Client: How does a small protein grip a surface where acidic side chains sit beside exposed hydrophobic ones? My target is a response regulator receiver protein from Desulfovibrionaceae, and my binder is an 86-residue helical minibinder.

Target: MKIMIVEKDLEFREHLALRLESAGLTVSESGNLQEAEKLARKSNSELDCVVLGLSGFGRSSLEFMENISTAVPELKVVLINRHNKIPLSIEAMNLGACAEISVPVDIAALAKTLHRCCSGCADKEH

Starting binder: MSEEEIVILIEELLKIAKKLAKLLDEEEQKQQEKRIERLEKRLKKAKTEEDYSFVYYLIIILIQYIIERVKERMKRKKKKKKKKKR

Backbone model:
């Protein structure tokens, strides 16, 4: 499974990537919404999911989600929400985000959520 | 927890992370030491309670990762020793 972490905070983005790679995922990173959209639109990107950090981007993340859902409708989005973003989180879920994970992030729960959102079949390990 | 208490805790966690990183291969050790150094710099720039709480969270994630890497390295060593005895 190939995912892209879109998160503005460098250390948070990098540490999540390390832990998800350790869990067996193929991970790429972007700290910029415009770059992330360009990467996701590439015909050879082969991304299954985006992990989107809402707090750093604010309302621009909603425009990103709309653009991605139009251009790459099969790409799933999982949200990471830091404190004080309830209205933004609600709007993002209404735009079709598959799930939301709150900080502090449980890496096992995030990896499980990614497999569930971005997999075409049920996991044998249930 | 007071600001002073959380800073002392973060500094101790950074020391623990460095000690754990020494149990990794030389290449991995250098990678983790670089990440630890960036967190040290981030701690020096921290100003708000939220900043300190997030640095604490970031160091916990990194320590958990390093522990997983150390465990994986030790499992590989055990498997290699079993093969030699046969």

Consultant: It has to cover the greasy surface without leaving buried charges unpaired. This design approaches with its second and third helices. All structures and binding effects here are computational predictions, with no experimental measurements behind them. Each variant is built on the best binder so far, the baseline, and compared with it.

Client: I'm thinking about Arg38Lys, Leu58Met and Ile61Thr for the binder. On helix 2, Arg38 forms a salt bridge with target Glu14. On helix 3, Leu58 meets target Glu11, Phe12 and His15, and Ile61 touches that same histidine. Worth it?

Consultant: Probably not; binding is predicted to fall. Lys38 keeps the bridge, Met58 keeps its neighbours and Thr61 hydrogen-bonds to target His15, but binder Arg35 loses target Glu14. That loss, or threonine's smaller nonpolar surface, may contribute.

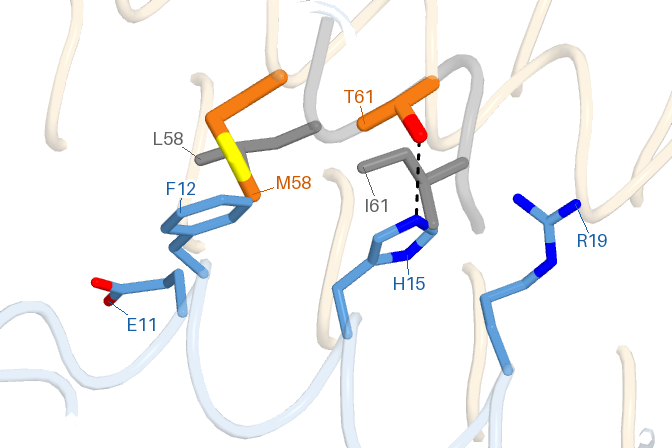
Leu58Met and Ile61Thr near target Glu11, Phe12 and His15, with old side chains gray, new ones orange and target residues blue. The close-ups each come from a single predicted structure, whose polar contacts are dashed; a bond that most other predictions lack is treated as absent in the text.

Client: Predict the consequence of Arg38Glu and Tyr65Asp for target engagement. Arg38 pairs with target Glu14, while Tyr65, on helix 3, lies against target Leu18, Arg19 and Ser22.

Consultant: Much weaker engagement is expected, and no reliable binding arrangement emerges. Glutamate probably repels the target's acids, while aspartate gives up a broad packing surface.

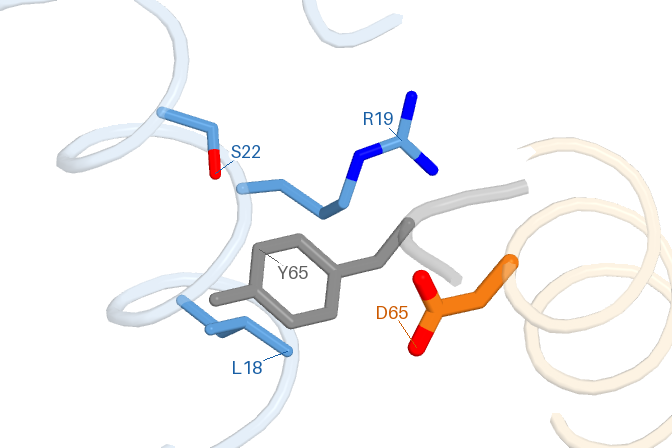
Tyr65Asp beside target Leu18, Arg19 and Ser22.

Client: Is the Phe54Trp, Tyr57His variant stronger or weaker than the baseline? On helix 3, Phe54 touches target Phe12 and Arg82. Tyr57 contacts target Phe12, Val103 and Pro104, and hydrogen-bonds to the target's Val105 backbone.

Consultant: Stronger in the prediction, so both mutations carry forward. Trp54 keeps the old contacts, reaches target Val103 and hydrogen-bonds to target Asp9. His57 rests on target Val103, Pro104 and Val105. Tryptophan's larger ring and NH donor plausibly suit a greasy patch edged by an acid, though neither mutation is tested alone.

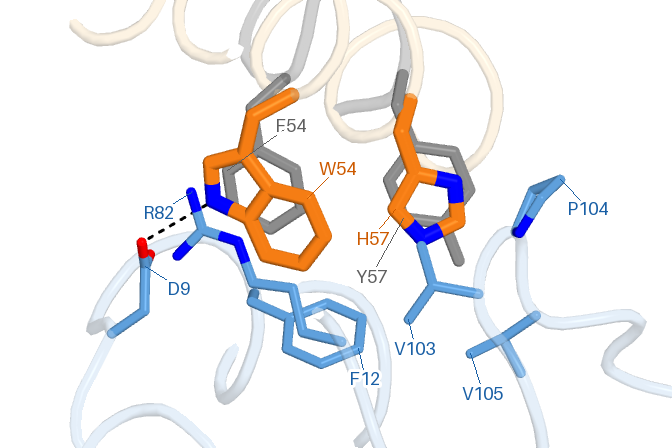
Phe54Trp and Tyr57His among target Asp9, Phe12, Arg82, Val103, Pro104 and Val105.

Client: Where does Leu58Gln, Ile61Gln and Gln64Arg land relative to the baseline? Leu58 and Ile61 both contact target Phe12 and His15, and Gln64, further along helix 3, hydrogen-bonds to target Arg19.

Consultant: Far below it, with no dependable complex predicted. The glutamines likely put polar groups into a hydrophobic centre, and Arg64 would face another positive charge.

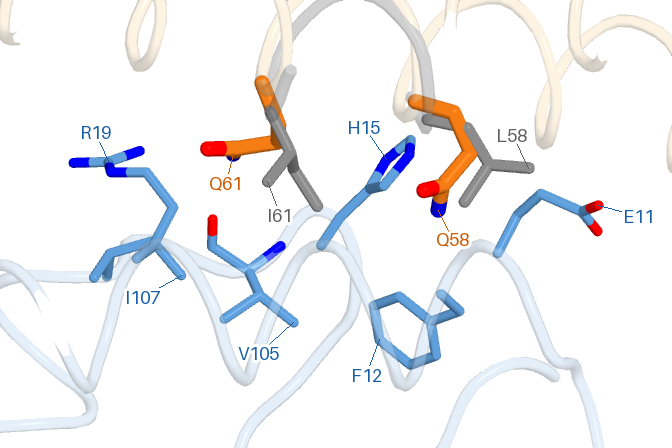
Leu58Gln and Ile61Gln, overlaid on the earlier pose near target Glu11, Phe12 and His15.

Client: Are Ile8Ala, Gln32Asn and Ile61Leu worth making? Ile8 on helix 1 and Gln32 on helix 2 have no lasting target contact; Ile61 touches target Phe12 and His15.

Consultant: Probably, yes. A gain in binding is predicted, and all three join the baseline. Leu61 keeps both partners and adds target Ile107, while Ala8 and Asn32 stay off the interface. Leucine branches farther from the backbone and may fit better, but the other mutations could contribute indirectly.

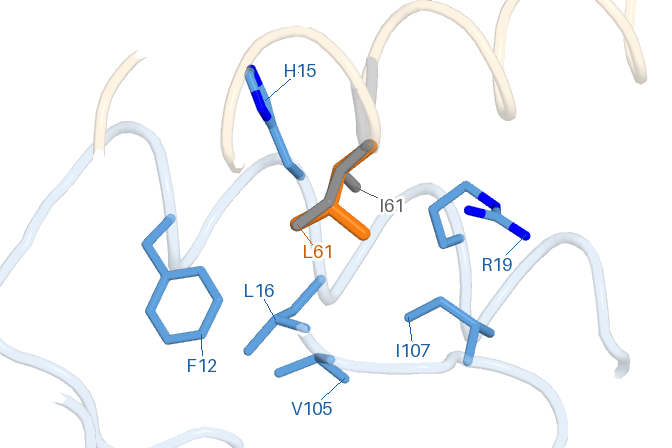
Ile61Leu beside target Phe12, His15 and Ile107.

Client: What do Arg42Gly and Leu61Phe do to engagement? Arg42, on helix 2, bridges target Asp9 and Glu11; Leu61 nestles against target Phe12, His15 and Ile107.

Consultant: Probably weaken it greatly; the modelled complex is uncertain. Glycine removes the charge pairing and may loosen the helix, while phenylalanine may crowd the centre.

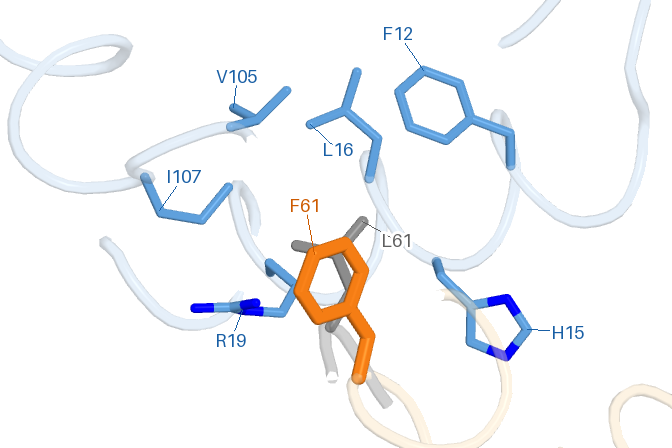
Leu61Phe near target Phe12, His15 and Ile107.

Client: Is the binder stronger or weaker with Leu39Tyr, Arg42Asn and Leu62Phe? Leu39 on helix 2 touches target Glu11 and His15, Arg42 pairs with target Asp9 and Glu11, and Leu62 on helix 3 meets target His15.

Consultant: Much weaker, by prediction, with no convincing placement. Neutral asparagine cannot replace the salt bridges, and two added rings may be too bulky around target His15.

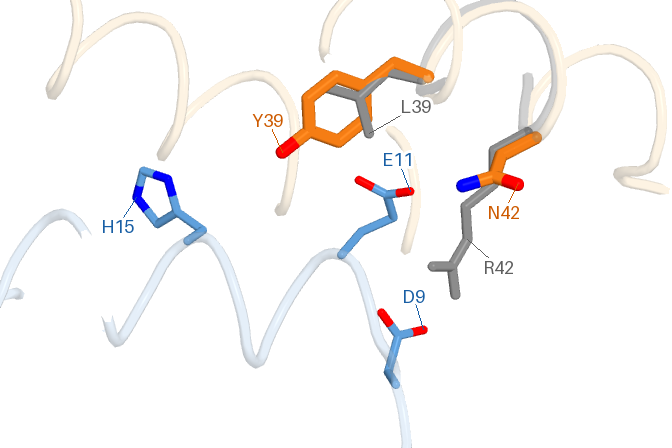
Arg42Asn and Leu39Tyr near target Asp9, Glu11 and His15.

Client: Where does Ile59Thr with Glu68Asp land? Both sit on helix 3. Ile59 has no persistent target partner, and Glu68 now only grazes target Ser22.

Consultant: Above the baseline in predicted binding, so both are kept. Thr59 still has no steady partner, and Asp68 merely brushes target Arg19 and Ser22. The contacts don't explain this gain.

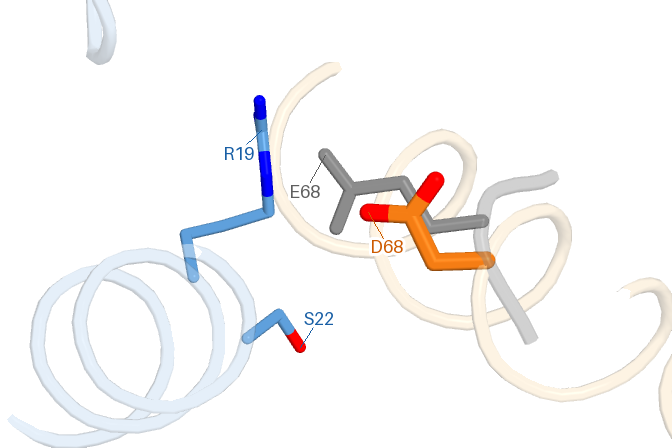
Glu68Asp near target Arg19 and Ser22.

Client: I'm considering Gln64Trp and Tyr65Glu. Both current residues lean on target Arg19, Gln64 with a hydrogen bond, and Tyr65 also covers target Leu18. Worth it?

Consultant: Probably not; binding is predicted to fall sharply. Trp64 hardly reaches target Arg19, Glu65 turns to hydrogen-bond with target His15, and binder Arg35 loses packing. Uncovering target Leu18 may cost more than is gained from a new bridge between binder Asp68 and target Arg19.

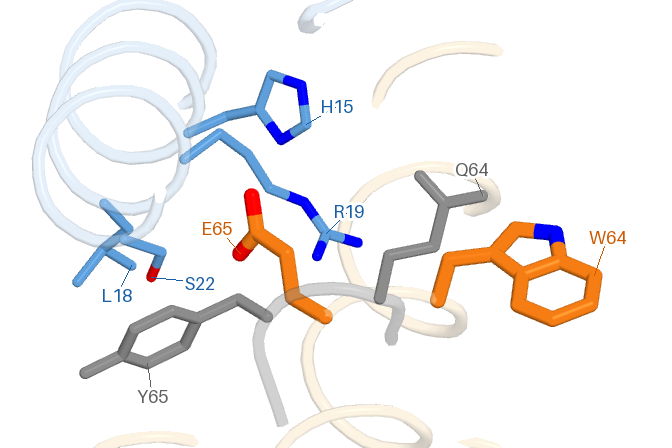
Gln64Trp and Tyr65Glu beside target His15, Leu18, Arg19 and Ser22.

Client: Predict the effect of Arg35Asn and Asp68Ser. Arg35, on helix 2, lies across target Glu14 and Leu18, pairing with the glutamate. Asp68 skims target Arg19 and Ser22.

Consultant: Far weaker engagement is expected, without a trustworthy docking position. Asparagine lacks arginine's reach and charge, which seems the likelier cause, although the mutations aren't separated.

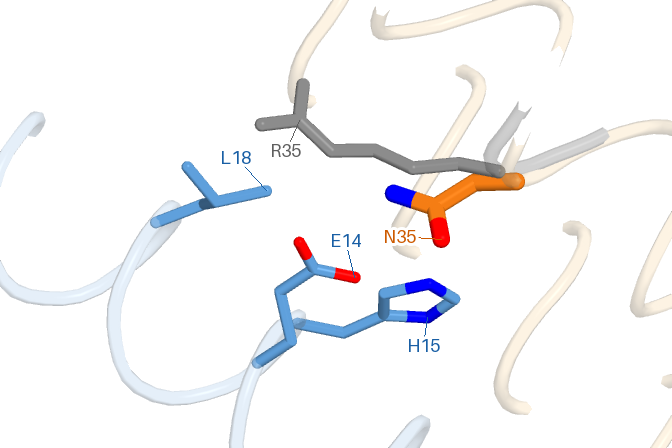
Arg35Asn, overlaid on the earlier pose beside target Glu14, His15 and Leu18.

Client: Stronger or weaker with Arg42Tyr and Leu58Gln? Arg42 bridges target Asp9 and Glu11. Leu58 presses against target Glu11 and Phe12, and its backbone hydrogen-bonds to target His15.

Consultant: Much weaker in the prediction, which finds no settled complex. The variant probably sacrifices both charge pairing and hydrophobic burial.

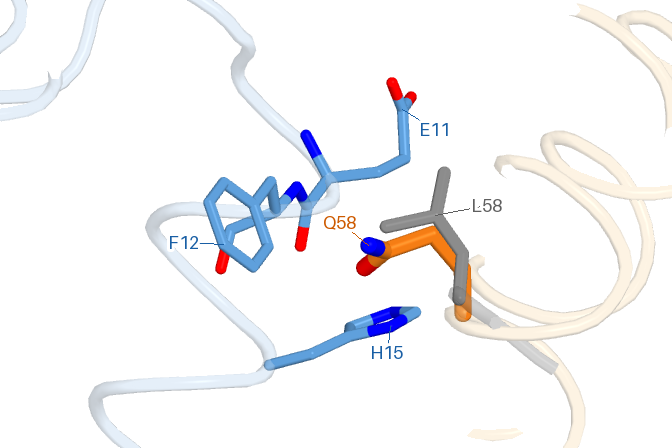
Leu58Gln, overlaid on the earlier pose near target Glu11, Phe12 and His15.

Client: Where does the Arg35Ala, Leu58Arg, Tyr65Val variant land? The current residues contact target Glu14 and Leu18; target Glu11, Phe12 and His15; and target Leu18 and Arg19, respectively.

Consultant: Far below the baseline, with no reliable arrangement predicted. Alanine and valine likely leave target Leu18 exposed, while arginine would push a charge against target Phe12.

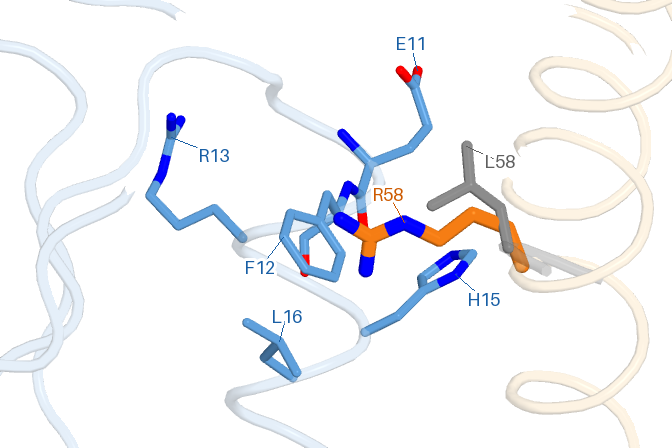
Leu58Arg, overlaid on the earlier pose beside target Glu11, Phe12 and His15.

Client: Would Arg35Phe, Leu61Tyr and Tyr65Phe be worthwhile? Arg35 holds target Glu14 and Leu18, Leu61 meets target Phe12, His15 and Ile107, and Tyr65 covers target Leu18 and Arg19.

Consultant: Probably not; a large drop is predicted. The binder shifts. Tyr61 keeps its neighbours and hydrogen-bonds to target His15, but neither phenylalanine touches target Leu18, and target Glu14 loses both salt bridges. The added bulk may displace helix 2.

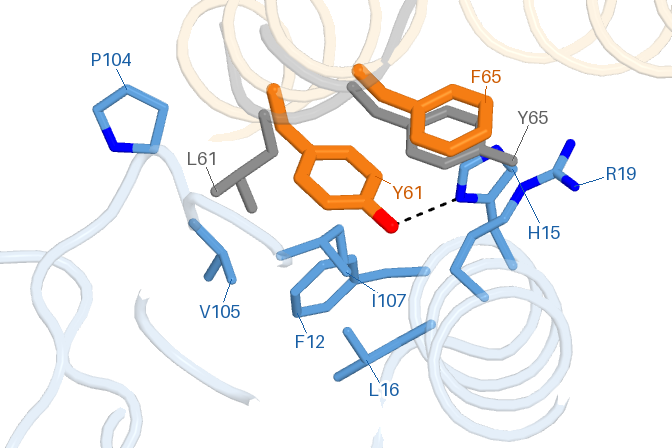
Leu61Tyr and Tyr65Phe near target Phe12, His15, Arg19 and Ile107, with the old binder overlaid on the new pose.

Client: What should Glu50Phe and Tyr65Arg do to engagement? Glu50, early in helix 3, just brushes target Arg82; Tyr65 rests on target Leu18 and Arg19.

Consultant: Probably weaken it severely; the computed placement is unreliable. Repulsion between binder Arg65 and target Arg19 is plausible, while Phe50's role is unclear.

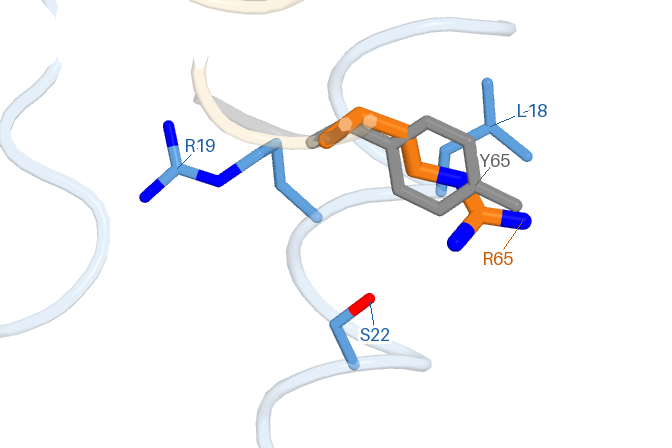
Tyr65Arg, overlaid on the earlier pose near target Leu18, Arg19 and Ser22.

Client: Is Arg38Tyr with Leu61Phe stronger or weaker? Arg38 now bridges target Glu11 and Glu14, and Leu61 touches target Phe12, His15 and Ile107.

Consultant: Much weaker, according to the prediction. Phe61 additionally reaches target Leu16, Arg19 and Val105, but Tyr38 only rests against target Glu11, and binder Arg35 leaves target Glu14 and Leu18. Extra central contact apparently cannot repay the lost salt bridges.

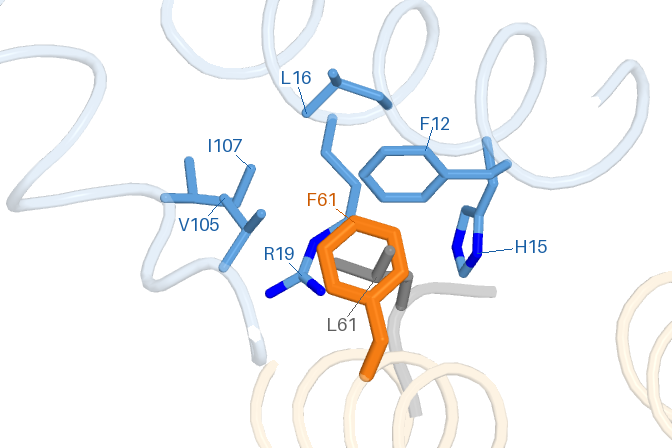
Leu61Phe among target Phe12, His15, Leu16, Arg19, Val105 and Ile107.

Client: Where do Leu58Ile and Tyr65Arg put the binder? Leu58 contacts target Glu11, Phe12 and His15; Tyr65 contacts target Leu18 and Arg19.

Consultant: Far below the baseline, with no well-defined complex predicted. Arg65 may again be repelled, and isoleucine's different branching may fit poorly.

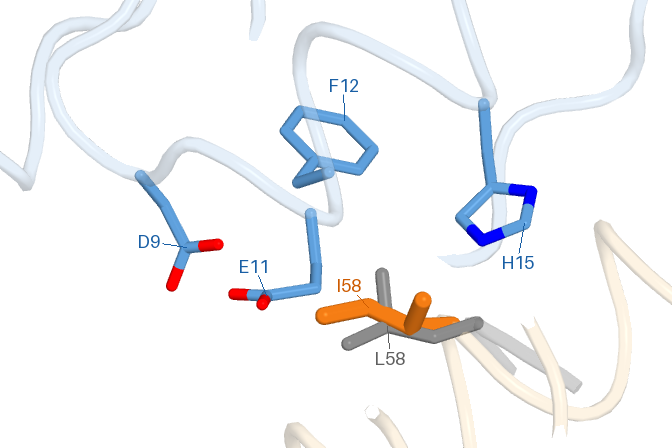
Leu58Ile beside target Asp9, Glu11, Phe12 and His15.

Client: I'm thinking about Trp54Arg and His57Asp. Trp54 contacts target Asp9, Phe12, Arg82 and Val103. His57 sits on target Pro104 and Val105, now hydrogen-bonding to the latter's backbone. Worth it?

Consultant: Probably not; binding is predicted to fall steeply. Arg54 lies near the like-charged target Arg82, Asp57 has no steady partner, and several binder leucines lose target His15. Repulsion and lost ring packing likely combine.

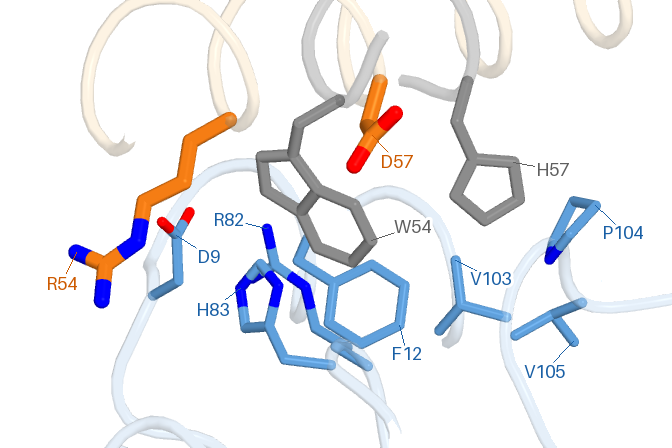
Trp54Arg and His57Asp near target Asp9, Phe12, Arg82, Pro104 and Val105.

Client: Predict the consequence of Arg38Tyr and His57Tyr. Arg38 pairs with target Glu11 and Glu14, and His57 holds target Pro104 and Val105.

Consultant: Weaker engagement is expected. The binder docks differently, with Tyr38 on target Ile86 and Pro87, and Tyr57 hydrogen-bonded to target Glu91. Since the starting design accommodates Tyr57 at the original site, losing Arg38 seems the likelier trigger.

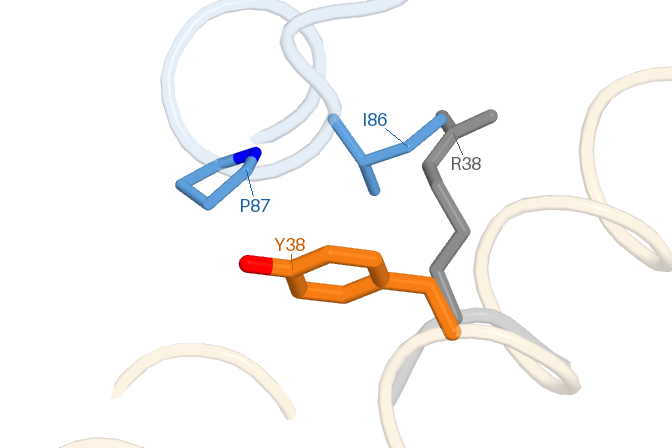
Arg38Tyr near target Ile86 and Pro87, with the old binder overlaid on the new pose.

Client: Is Glu37Ala with Trp54His stronger or weaker? Glu37, on helix 2, has no stable target contact. Trp54 hydrogen-bonds to target Asp9 and covers target Phe12, Arg82 and Val103.

Consultant: Weaker, as modelled. Ala37 stays off the interface. His54 hydrogen-bonds to target Asp9 and Arg82 and retains target Phe12, but misses target Val103. Ring area may matter more here than another hydrogen bond.

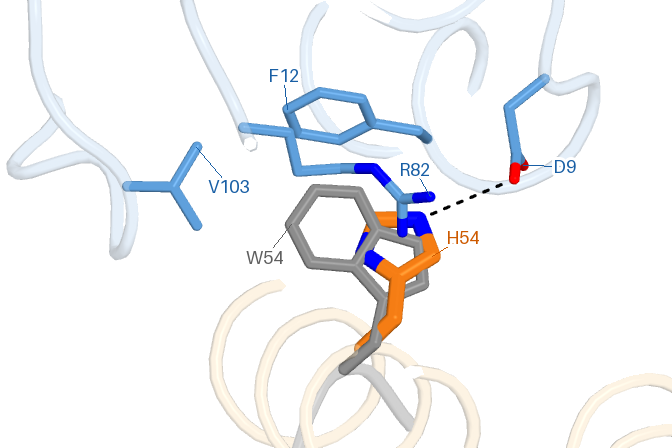
Trp54His beside target Asp9, Phe12, Arg82 and Val103.

Client: Which design is best overall?

Consultant: The one carrying Ile8Ala, Gln32Asn, Phe54Trp, Tyr57His, Ile59Thr, Ile61Leu and Glu68Asp. It is predicted to bind far better than the start, with a confidently modelled interface.

Final binder: MSEEEIVALIEELLKIAKKLAKLLDEEEQKQNEKRIERLEKRLKKAKTEEDYSWVYHLTILLIQYIIDRVKERMKRKKKKKKKKKR

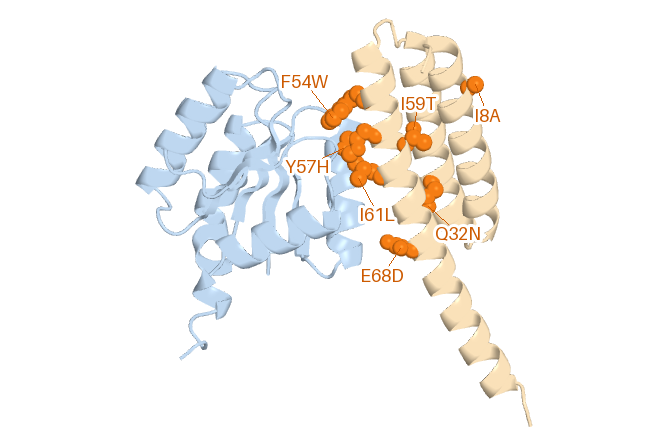
The final complex, with the target pale blue, the binder pale orange and side chains that differ from the start as orange spheres.

Client: So what does this target want from a binder?

Consultant: On helix 2, the predictions favor long, positive side chains: binder Arg35, Arg38 and Arg42 facing target Asp9, Glu11 and Glu14. In the centre, they favor leucines at binder positions 39, 58, 61 and 62, around target Phe12 and His15. At one end, binder Trp54 supplies a broad ring with a hydrogen-bond donor, and His57 meets target Pro104 and Val105. At the other, binder Gln64 offers target Arg19 a neutral hydrogen-bond partner, while Tyr65 covers target Leu18.

They disfavor replacing those arginines, putting polar or bulky aromatic residues in the centre, placing like charges together, and making binder position 65 small or charged. Because every variant combines mutations, each single-position preference remains an inference.